# Predicted effects of side-chain edits in an antibody Fv against RsfS

The target was ribosomal silencing factor RsfS from Gammaproteobacteria.

Target sequence: MNSKQLLDFAIDKVDDMKARDIVKLDVRETSSITDYLVICSGNSKRHVQSIAEHVAKEARHAGETPLGHEGQDAGEWVLVDLGDVVVHVMQDQTRDFYDLEKLWG

Starting Fv, numbered sequentially along each chain: VH: EVQLVESGGGLVKPGGSLRLSCAASGFTFSTYLMHWVRQTPEKRLEWVATIRYDGKKKYFPDSVKGRFTISRDNAKNSLYLQMNSLRAEDTAVYYCARSYPEPIPLPLEAMGVWGQGTTVTVSS VL: DIVMTQTPLSLSVTPGQPASISCKSSQRFPQSGEYSFLNWYLQKPGQSPQLLIYYNSYRASGVPDRFSGSGSGTDFTLKISRVEAEDVGVYYCMQSYKRTRTFGGGTKVEIK

Predicted starting complex, target first:
Amino acid sequence: MNSKQLLDFAIDKVDDMKARDIVKLDVRETSSITDYLVICSGNSKRHVQSIAEHVAKEARHAGETPLGHEGQDAGEWVLVDLGDVVVHVMQDQTRDFYDLEKLWG
Amino acid sequence: EVQLVESGGGLVKPGGSLRLSCAASGFTFSTYLMHWVRQTPEKRLEWVATIRYDGKKKYFPDSVKGRFTISRDNAKNSLYLQMNSLRAEDTAVYYCARSYPEPIPLPLEAMGVWGQGTTVTVSS
Amino acid sequence: DIVMTQTPLSLSVTPGQPASISCKSSQRFPQSGEYSFLNWYLQKPGQSPQLLIYYNSYRASGVPDRFSGSGSGTDFTLKISRVEAEDVGVYYCMQSYKRTRTFGGGTKVEIK
Repeated sequence: MNSKQLLDFAIDKVDDMKARDIVKLDVRETSSITDYLVICSGNSKRHVQSIAEHVAKEARHAGETPLGHEGQDAGEWVLVDLGDVVVHVMQDQTRDFYDLEKLWG
Repeated sequence: EVQLVESGGGLVKPGGSLRLSCAASGFTFSTYLMHWVRQTPEKRLEWVATIRYDGKKKYFPDSVKGRFTISRDNAKNSLYLQMNSLRAEDTAVYYCARSYPEPIPLPLEAMGVWGQGTTVTVSS
Repeated sequence: DIVMTQTPLSLSVTPGQPASISCKSSQRFPQSGEYSFLNWYLQKPGQSPQLLIYYNSYRASGVPDRFSGSGSGTDFTLKISRVEAEDVGVYYCMQSYKRTRTFGGGTKVEIK
């Protein structure tokens, strides 16, 4: 997939799991790691874990094997690195505290 | 433990080429962003190149763009810098650097582990 | 294109005294809480640079808590609460905001 297709794919997969407040950020002018960030919320540690697991699993099946998958055990903030797209799944308190949208948006 | 060892430095004439290597050990090389940074004789630090984990994204400052190429071989735990059309101002100690891991899942681009450096001298 | 200006160029410090190093950027960086795209490095004599502070406010592993980073926007500061002999070297700030990385010119810290 190109980076735009991968962005749409990632958004679809977090949406499949009922992720809340899905935000996409174009970071091609600021980040050396990725082209887009997808930031979304889960209702609980388990919901955050389930969203991230779904994204990682579906990306693998589509031939976009994740480059990284971090924070899964804690479930407050899970990162799935798909290369051109990095997905952040967070609980509301953690999301509000770190406010990545303010840094990258 | 974690080690980065640079090699391939030397004396070269202006317009010449050199290839630097960095051998990595003690960590999972394929999961880290890798960099080249040089230190001039005046002790200024200058970023030279960055390469993403999968080798598909590469970034350079304008001063070296088009002359330098970065590559990695994740199977060999090796990072490379191909330097072409060398100039006197490219004279420096060249460091290999790895991104810093951190305890929270933030996208970090800081350079946490540095090698010992290899010296490149461009002189007639 | 982001220029990082460090002051002072050198410090001569009595052991046990505090030290403060300023780094100013030519562009404003976004800030989230204590986080921003500024990093601090120390190069001890005869050694390669080592990371001290990342993301403006986090100490790298093994860095003593007498080192702290602060600031926002264009103005950033590294503080050493009590300078020790092992803190001698050149300190560099580095920005990582615009996909590029630029270092400040360095601040040499010496012991009186």

All structures and binding changes were computational predictions, and none was verified experimentally.

## 1. VH Pro103Phe/Pro105Gly

Checked in silico, VH Pro103Phe/Pro105Gly looked like an upgrade on the starting Fv. In CDR-H3, Pro105 had rested against target Trp77 and Leu79, whereas Gly105 made a backbone hydrogen bond to target His88. VH Phe103 only grazed target Gln72, where the proline had made no lasting contact, and VL Tyr97 left target Thr30. Neither edit could be credited alone. The mutant became the template, the design on which further edits were built and judged.

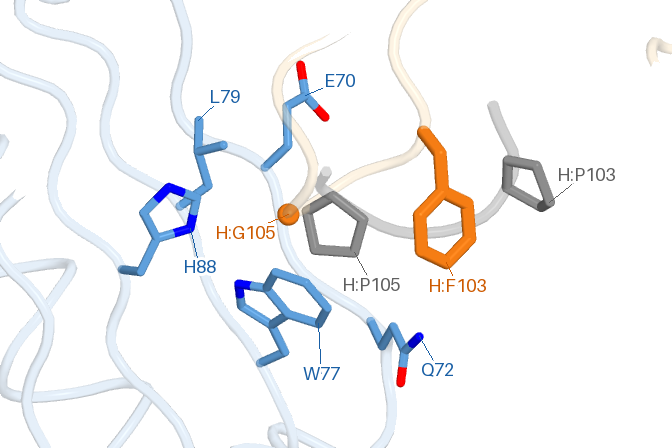
VH Pro103Phe/Pro105Gly near target Gln72, Trp77, Leu79 and His88, with old side chains gray, new ones orange and target residues blue. The close-ups each come from a single predicted structure, whose polar contacts are dashed; a bond that most other predictions lack is treated as absent in the text.

## 2. VH Gly105Pro/Leu106Gly

The affinity of VH Gly105Pro/Leu106Gly was estimated to be close to that of the template. VH Pro105 exchanged the hydrogen bond to target His88 for packing against Trp77 and Tyr98, while Gly106 gave up most of the leucine's contact with target Trp77. VH Ile104 also reached Trp77 and VH Arg52 paired with target Asp35, but VH Tyr53 lost a hydrogen bond to the target Ile33 backbone. Gains and losses may have cancelled, and the template was unchanged.

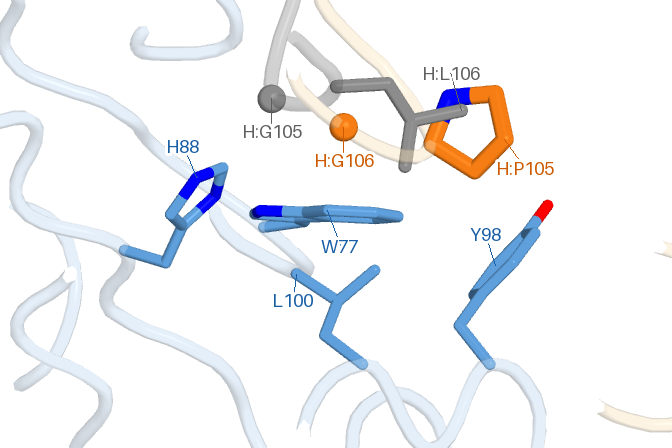
VH Gly105Pro/Leu106Gly near target Trp77, His88, Tyr98 and Leu100, with the old binder superimposed on the new pose.

## 3. VH Ser99Asn/Leu106Gly and VL Gly33Lys

Per the model, binding rose after VH Ser99Asn/Leu106Gly with VL Gly33Lys. In CDR-L1, Lys33 lay against target Phe97, a contact glycine had not offered. In CDR-H3, Asn99 brushed target Ile33, and Gly106 traded packing on target Trp77 for light contact with His88, Leu100 and Trp104. VH Gly105 gained a backbone hydrogen bond to target Trp104 and VH Pro107 met target Ile33, suggesting that the loop had settled differently. All three edits were carried forward, their individual shares unresolved.

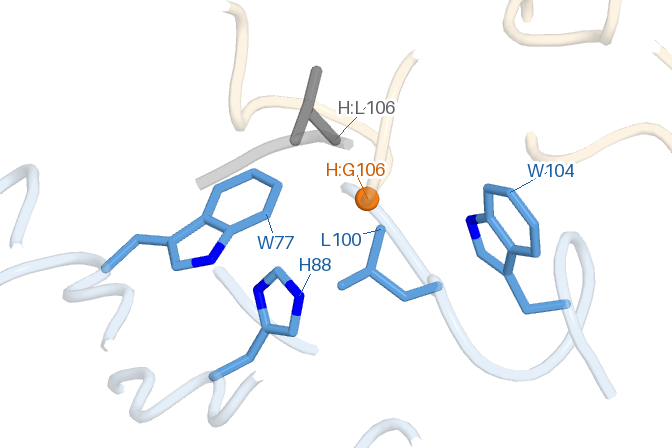
VH Leu106Gly with target Trp77, His88, Leu100 and Trp104.

## 4. VH Lys57Pro

In silico, VH Lys57Pro looked like a large downgrade. The CDR-H2 lysine had formed a salt bridge with target Asp35, and proline made no stable contact. Losing the charge pair was the likely cause, perhaps compounded by proline's constraint on the backbone. Lysine was retained.

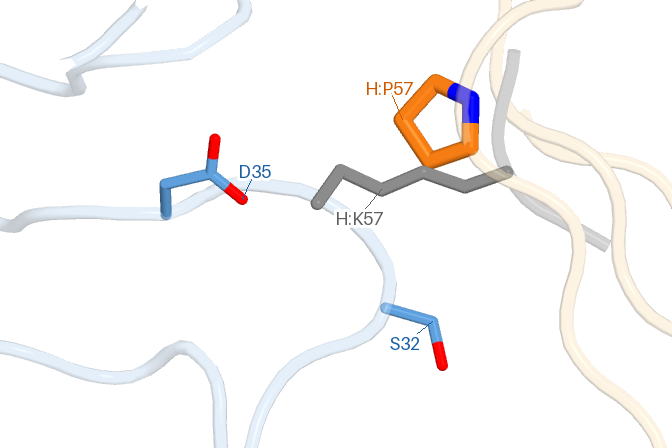
VH Lys57Pro with target Ser32 and Asp35.

## 5. VL Ser32Met

The VL Ser32Met mutant's affinity was estimated to be far below the template's. In CDR-L1, serine had hydrogen-bonded to the backbone of target Tyr98 and Asp99. Methionine lay against those residues, Leu100 and Leu103 without the hydrogen bonds, and VL Tyr35 lost contact with target Tyr98. Broader nonpolar contact apparently could not replace a small hydroxyl suited to exposed backbone, and the edit was dropped.

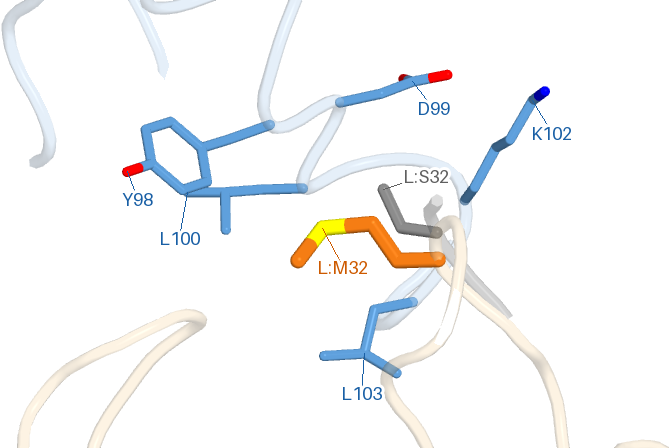
VL Ser32Met with target Tyr98, Asp99, Leu100 and Leu103.

## 6. VH Lys57Tyr

Modelled binding moved downward after VH Lys57Tyr. Tyrosine touched target Asp35 and hydrogen-bonded to it, and VH Lys56 gained a salt bridge to target Asp84. A neutral hydrogen bond seemed to replace the original charge pair only in part, consistent with a milder loss than proline had caused. The template kept Lys57.

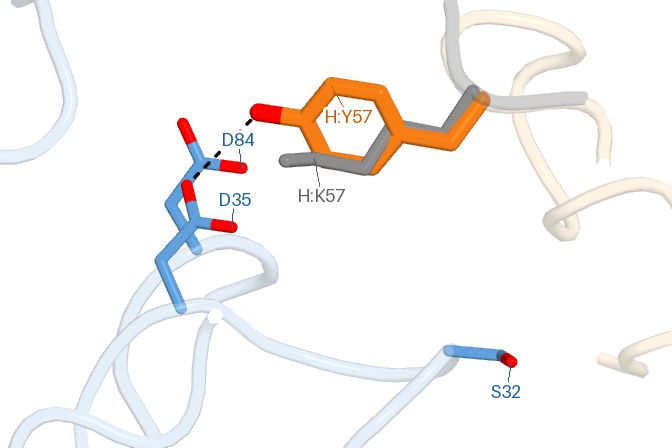
VH Lys57Tyr with target Ser32, Asp35 and Asp84.

## 7. VH Arg52Glu

A computational check marked VH Arg52Glu as a severe downgrade. This CDR-H2 arginine had lain against target Ile33 and formed a salt bridge with target Asp84. The mutant could not be placed reliably, so its contacts were unknown, but repulsion between glutamate and the aspartate was a plausible cause. Arginine was retained.

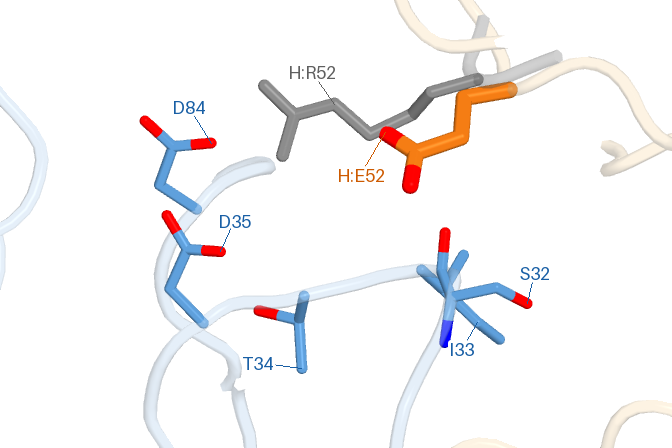
VH Arg52Glu with target Ile33, Asp35 and Asp84.

## 8. VL Ser36Asp

Estimated affinity for VL Ser36Asp was much lower than for the template. The CDR-L1 serine had only skimmed target Leu103, and the mutant gave no trustworthy binding geometry, so the contacts did not explain the loss. A carboxylate may have been poorly tolerated beside a nonpolar surface or may have disturbed the loop. The edit was discarded.

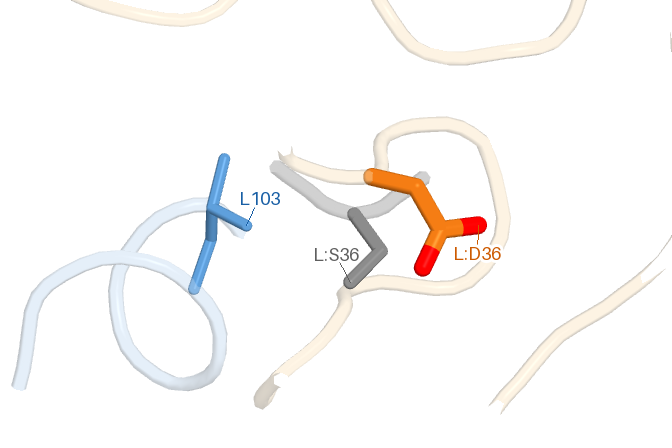
VL Ser36Asp with target Leu103.

## 9. VH Ile104Gly and VL Phe37Leu

In the model, binding fell sharply after VH Ile104Gly with VL Phe37Leu. VH Ile104 had packed against target Trp77 and Tyr98, which glycine scarcely reached. VL Leu37 kept the phenylalanine's partners, target Leu103 and Trp104. Elsewhere, VH Asp54 approached the like-charged target Asp84, and VH Arg52 lost its packing on target Ile33. Uncovering the target's aromatic rings was a plausible cost, although this mutant did not separate the edits. Neither was kept.

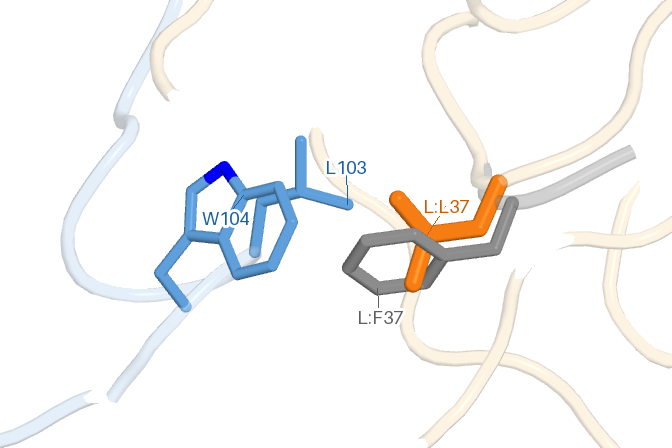
VL Phe37Leu with target Leu103 and Trp104.

## 10. VH Phe103Ile/Glu109Lys

Tested in silico, VH Phe103Ile/Glu109Lys appeared to be a major downgrade. In the template's CDR-H3, Phe103 had rested on target Glu70 and Leu79, and Glu109 had hydrogen-bonded to target Ser31 and Ser32, including the latter's backbone. No reliable complex was obtained for the mutant. A lysine side chain cannot accept hydrogen bonds as a carboxylate does, which may have mattered, but so may the missing aromatic ring. The template stood.

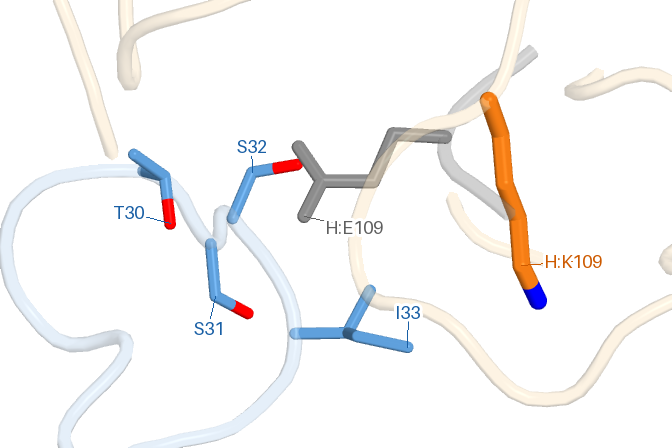
VH Glu109Lys with target Thr30, Ser31, Ser32 and Ile33.

## 11. VH Gly105Pro

The affinity of VH Gly105Pro was estimated to be far higher than that of the template. Proline preserved the backbone hydrogen bond to target Trp104 and added packing against the helical target residues Leu100 and Leu103, while VH Phe103 gained contact with target Asp81. The proline ring probably supplied nonpolar surface and stiffened the loop.

Context seemed to matter, since the same proline had faced target Trp77 in the starting Fv and in mutant 2. The latter lacked only VH Asn99 and VL Lys33, suggesting that one or both helped this arrangement. Mutant 11 became the template.

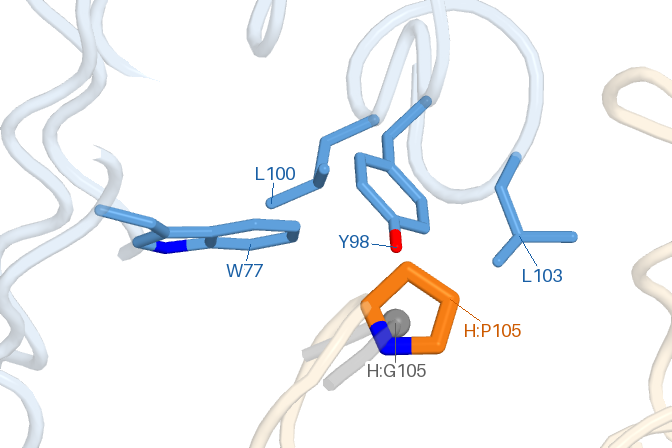
VH Gly105Pro with target Trp77, Tyr98, Leu100 and Leu103.

## 12. VH Ile104Gly

Computed binding dropped steeply after VH Ile104Gly. Close packing against target Trp77 dwindled to a marginal contact, and neighbouring VH Phe103 lost target Asp81. Made alone here, the edit indicated that isoleucine mattered in its own right, probably by covering the indole ring and limiting loop flexibility. It may also have explained much of the result for mutant 9. Isoleucine was retained.

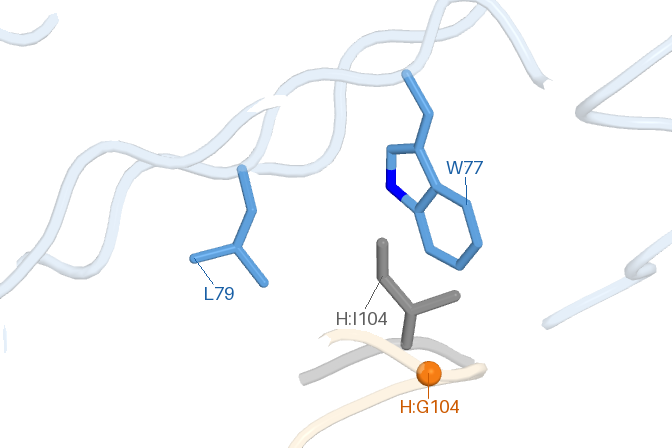
VH Ile104Gly with target Trp77 and Leu79.

## 13. VH Pro107Leu and VL Gln31Asp/Phe37Leu

In silico, VH Pro107Leu with VL Gln31Asp/Phe37Leu looked like a large step down. VH Leu107 kept the proline's contacts with target Leu37 and Trp104 but lost target Ile33, as did VH Leu33 and Arg52. In CDR-L1, Asp31 lost the glutamine's faint contact with target Lys102 and Leu103, and VL Leu37 did not engage target Leu103 or Trp104. Both nonpolar regions thus appeared loosened, with no single edit identifiable as the cause. None was carried forward.

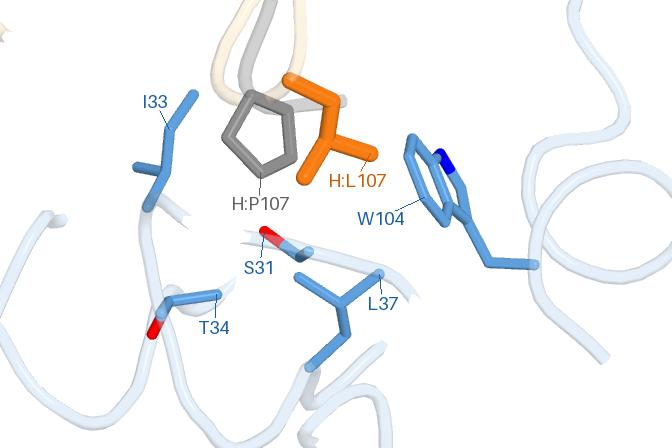
VH Pro107Leu with target Ile33, Leu37 and Trp104.

## 14. VH Ile104Gly/Gly106Leu

VH Ile104Gly/Gly106Leu had an estimated affinity far below the template's. VH Gly104 again scarcely reached target Trp77. VH Leu106 settled on target Leu79, but VH Pro105 lost target Leu103 and its hydrogen bond to Trp104, and VH Phe103 shifted from target Asp81 toward Glu70 and Gly71. Because Ile104Gly alone had been very damaging, leucine could be said only to have failed to rescue it. The template was unchanged.

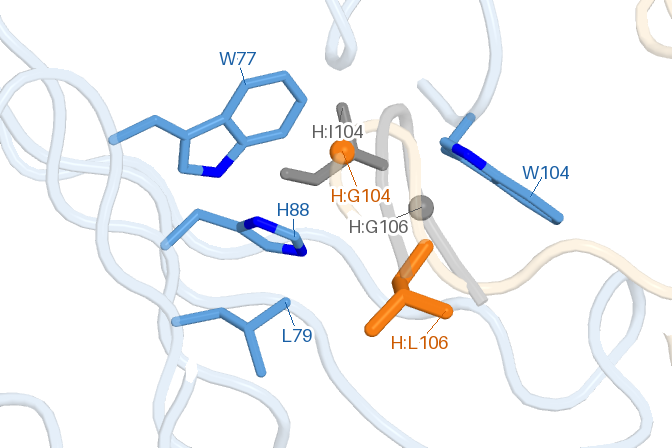
VH Ile104Gly/Gly106Leu with target Trp77, Leu79, His88 and Trp104.

## 15. VH Phe103Gly and VL Phe37Tyr

Per the model, binding declined greatly after VH Phe103Gly with VL Phe37Tyr. VH Phe103 had covered the target strand residues Leu79, Asp81 and Val86, and glycine held none of them. VH Pro105 also lost its contacts with target Leu103 and Trp104. VL Tyr37 kept its packing and added a hydrogen bond to the target Leu103 backbone. The contacts therefore pointed to the missing VH ring, although neither edit was tested alone. Both were dropped.

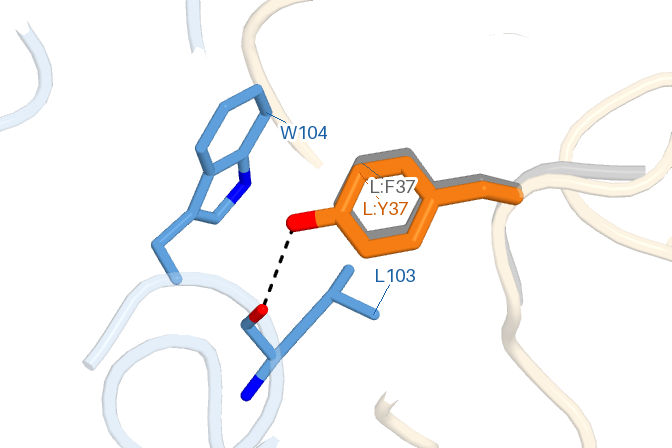
VL Phe37Tyr with target Leu103 and Trp104.

## 16. VH Asn99Asp and VL Ser36Gly/Arg99Thr

Checked computationally, VH Asn99Asp with VL Ser36Gly/Arg99Thr looked like a downgrade. In CDR-L3, Arg99 had run along target residues 28 to 32, forming a salt bridge with Glu29 and hydrogen bonds to the Arg28 and Thr30 backbones. Threonine made a backbone hydrogen bond to target Glu29 and touched Thr30 and Ser31, but lacked the reach and charge. VH Asp99 lost a faint contact with target Ile33, VL Gly36 still grazed target Leu103, and VH Pro105 lost its hydrogen bond to target Trp104. Removing the arginine probably contributed, though its effect was not isolated. The template was retained.

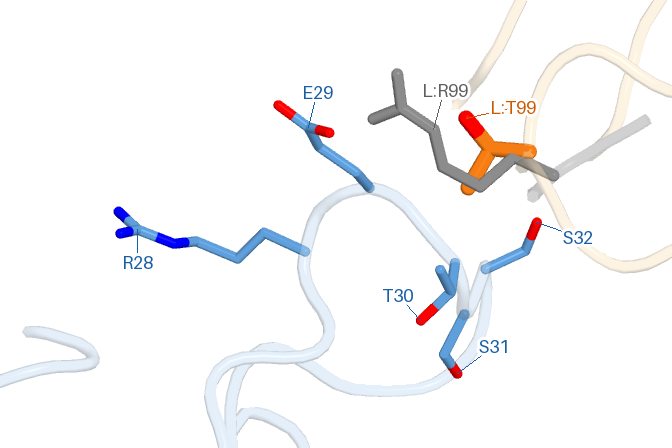
VL Arg99Thr with target Arg28, Glu29, Thr30, Ser31 and Ser32.

## 17. VL Lys33Arg

The VL Lys33Arg mutant's affinity was estimated to be about that of the template. Arginine lay against target Phe97 as lysine had and added a hydrogen bond to its backbone, while VH Arg52 lost one to the target Ile33 backbone. Either long, positive side chain seemed to suit this aromatic neighbour. Lysine was kept.

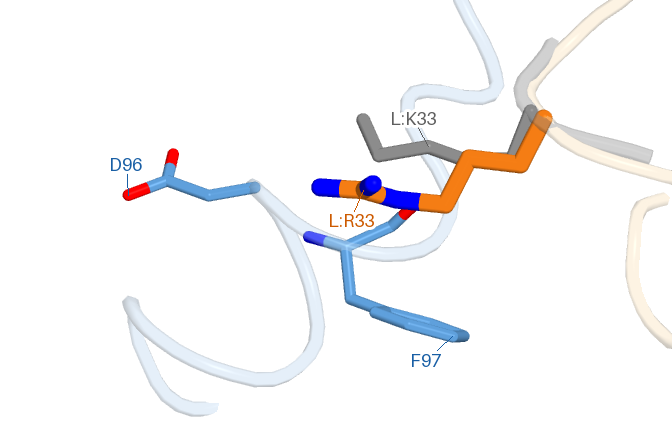
VL Lys33Arg with target Asp96 and Phe97.

## Final design and preferences of the target

Mutant 11 ranked best overall, with a confidently modelled interface and predicted binding far better than that of the starting Fv. It carried VH Ser99Asn/Pro103Phe/Leu106Gly and VL Gly33Lys, VH position 105 having returned to proline.

Final Fv: VH: EVQLVESGGGLVKPGGSLRLSCAASGFTFSTYLMHWVRQTPEKRLEWVATIRYDGKKKYFPDSVKGRFTISRDNAKNSLYLQMNSLRAEDTAVYYCARNYPEFIPGPLEAMGVWGQGTTVTVSS VL: DIVMTQTPLSLSVTPGQPASISCKSSQRFPQSKEYSFLNWYLQKPGQSPQLLIYYNSYRASGVPDRFSGSGSGTDFTLKISRVEAEDVGVYYCMQSYKRTRTFGGGTKVEIK

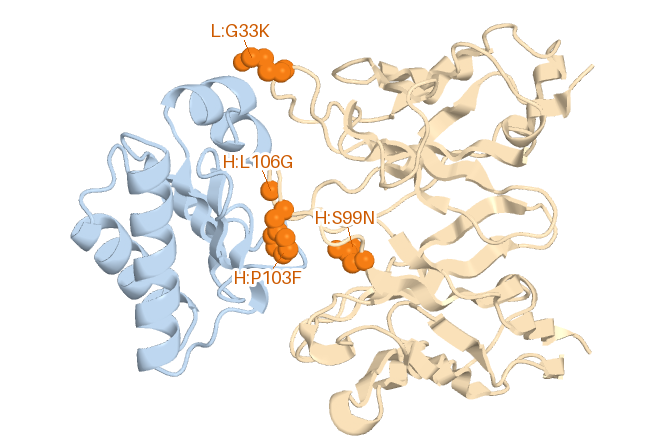
The final complex, with the target pale blue, the binder pale orange and side chains that differ from the start as orange spheres.

The predictions favored a largely nonpolar CDR-H3 spanning the target's strands and helical region. VH Ile104 on target Trp77 and VH Pro105 on target Leu100 and Leu103 had the clearest support, from single edits. Combined edits suggested keeping an aromatic ring at VH 103 over target Leu79 and Val86, glycine at VH 106, and proline at VH 107 against target Ile33 and Trp104. In CDR-L1, the favored pattern was a small hydroxyl at VL 32 for the backbone of target Tyr98 and Asp99, lysine or arginine at VL 33 beside target Phe97, and probably an aromatic ring at VL 37.

Around the target's polar loops, the predictions favored positive residues at VH 52 and VH 57, facing target Asp84 and Asp35. Less directly, they supported arginine at VL 99 for target Glu29 and a carboxylate at VH 109 for target Ser31 and Ser32. They disfavored removing or reversing these charges, cutting the large CDR-H3 side chains at VH 103 or 104 back to glycine, and placing methionine at VL 32 or aspartate at VL 36.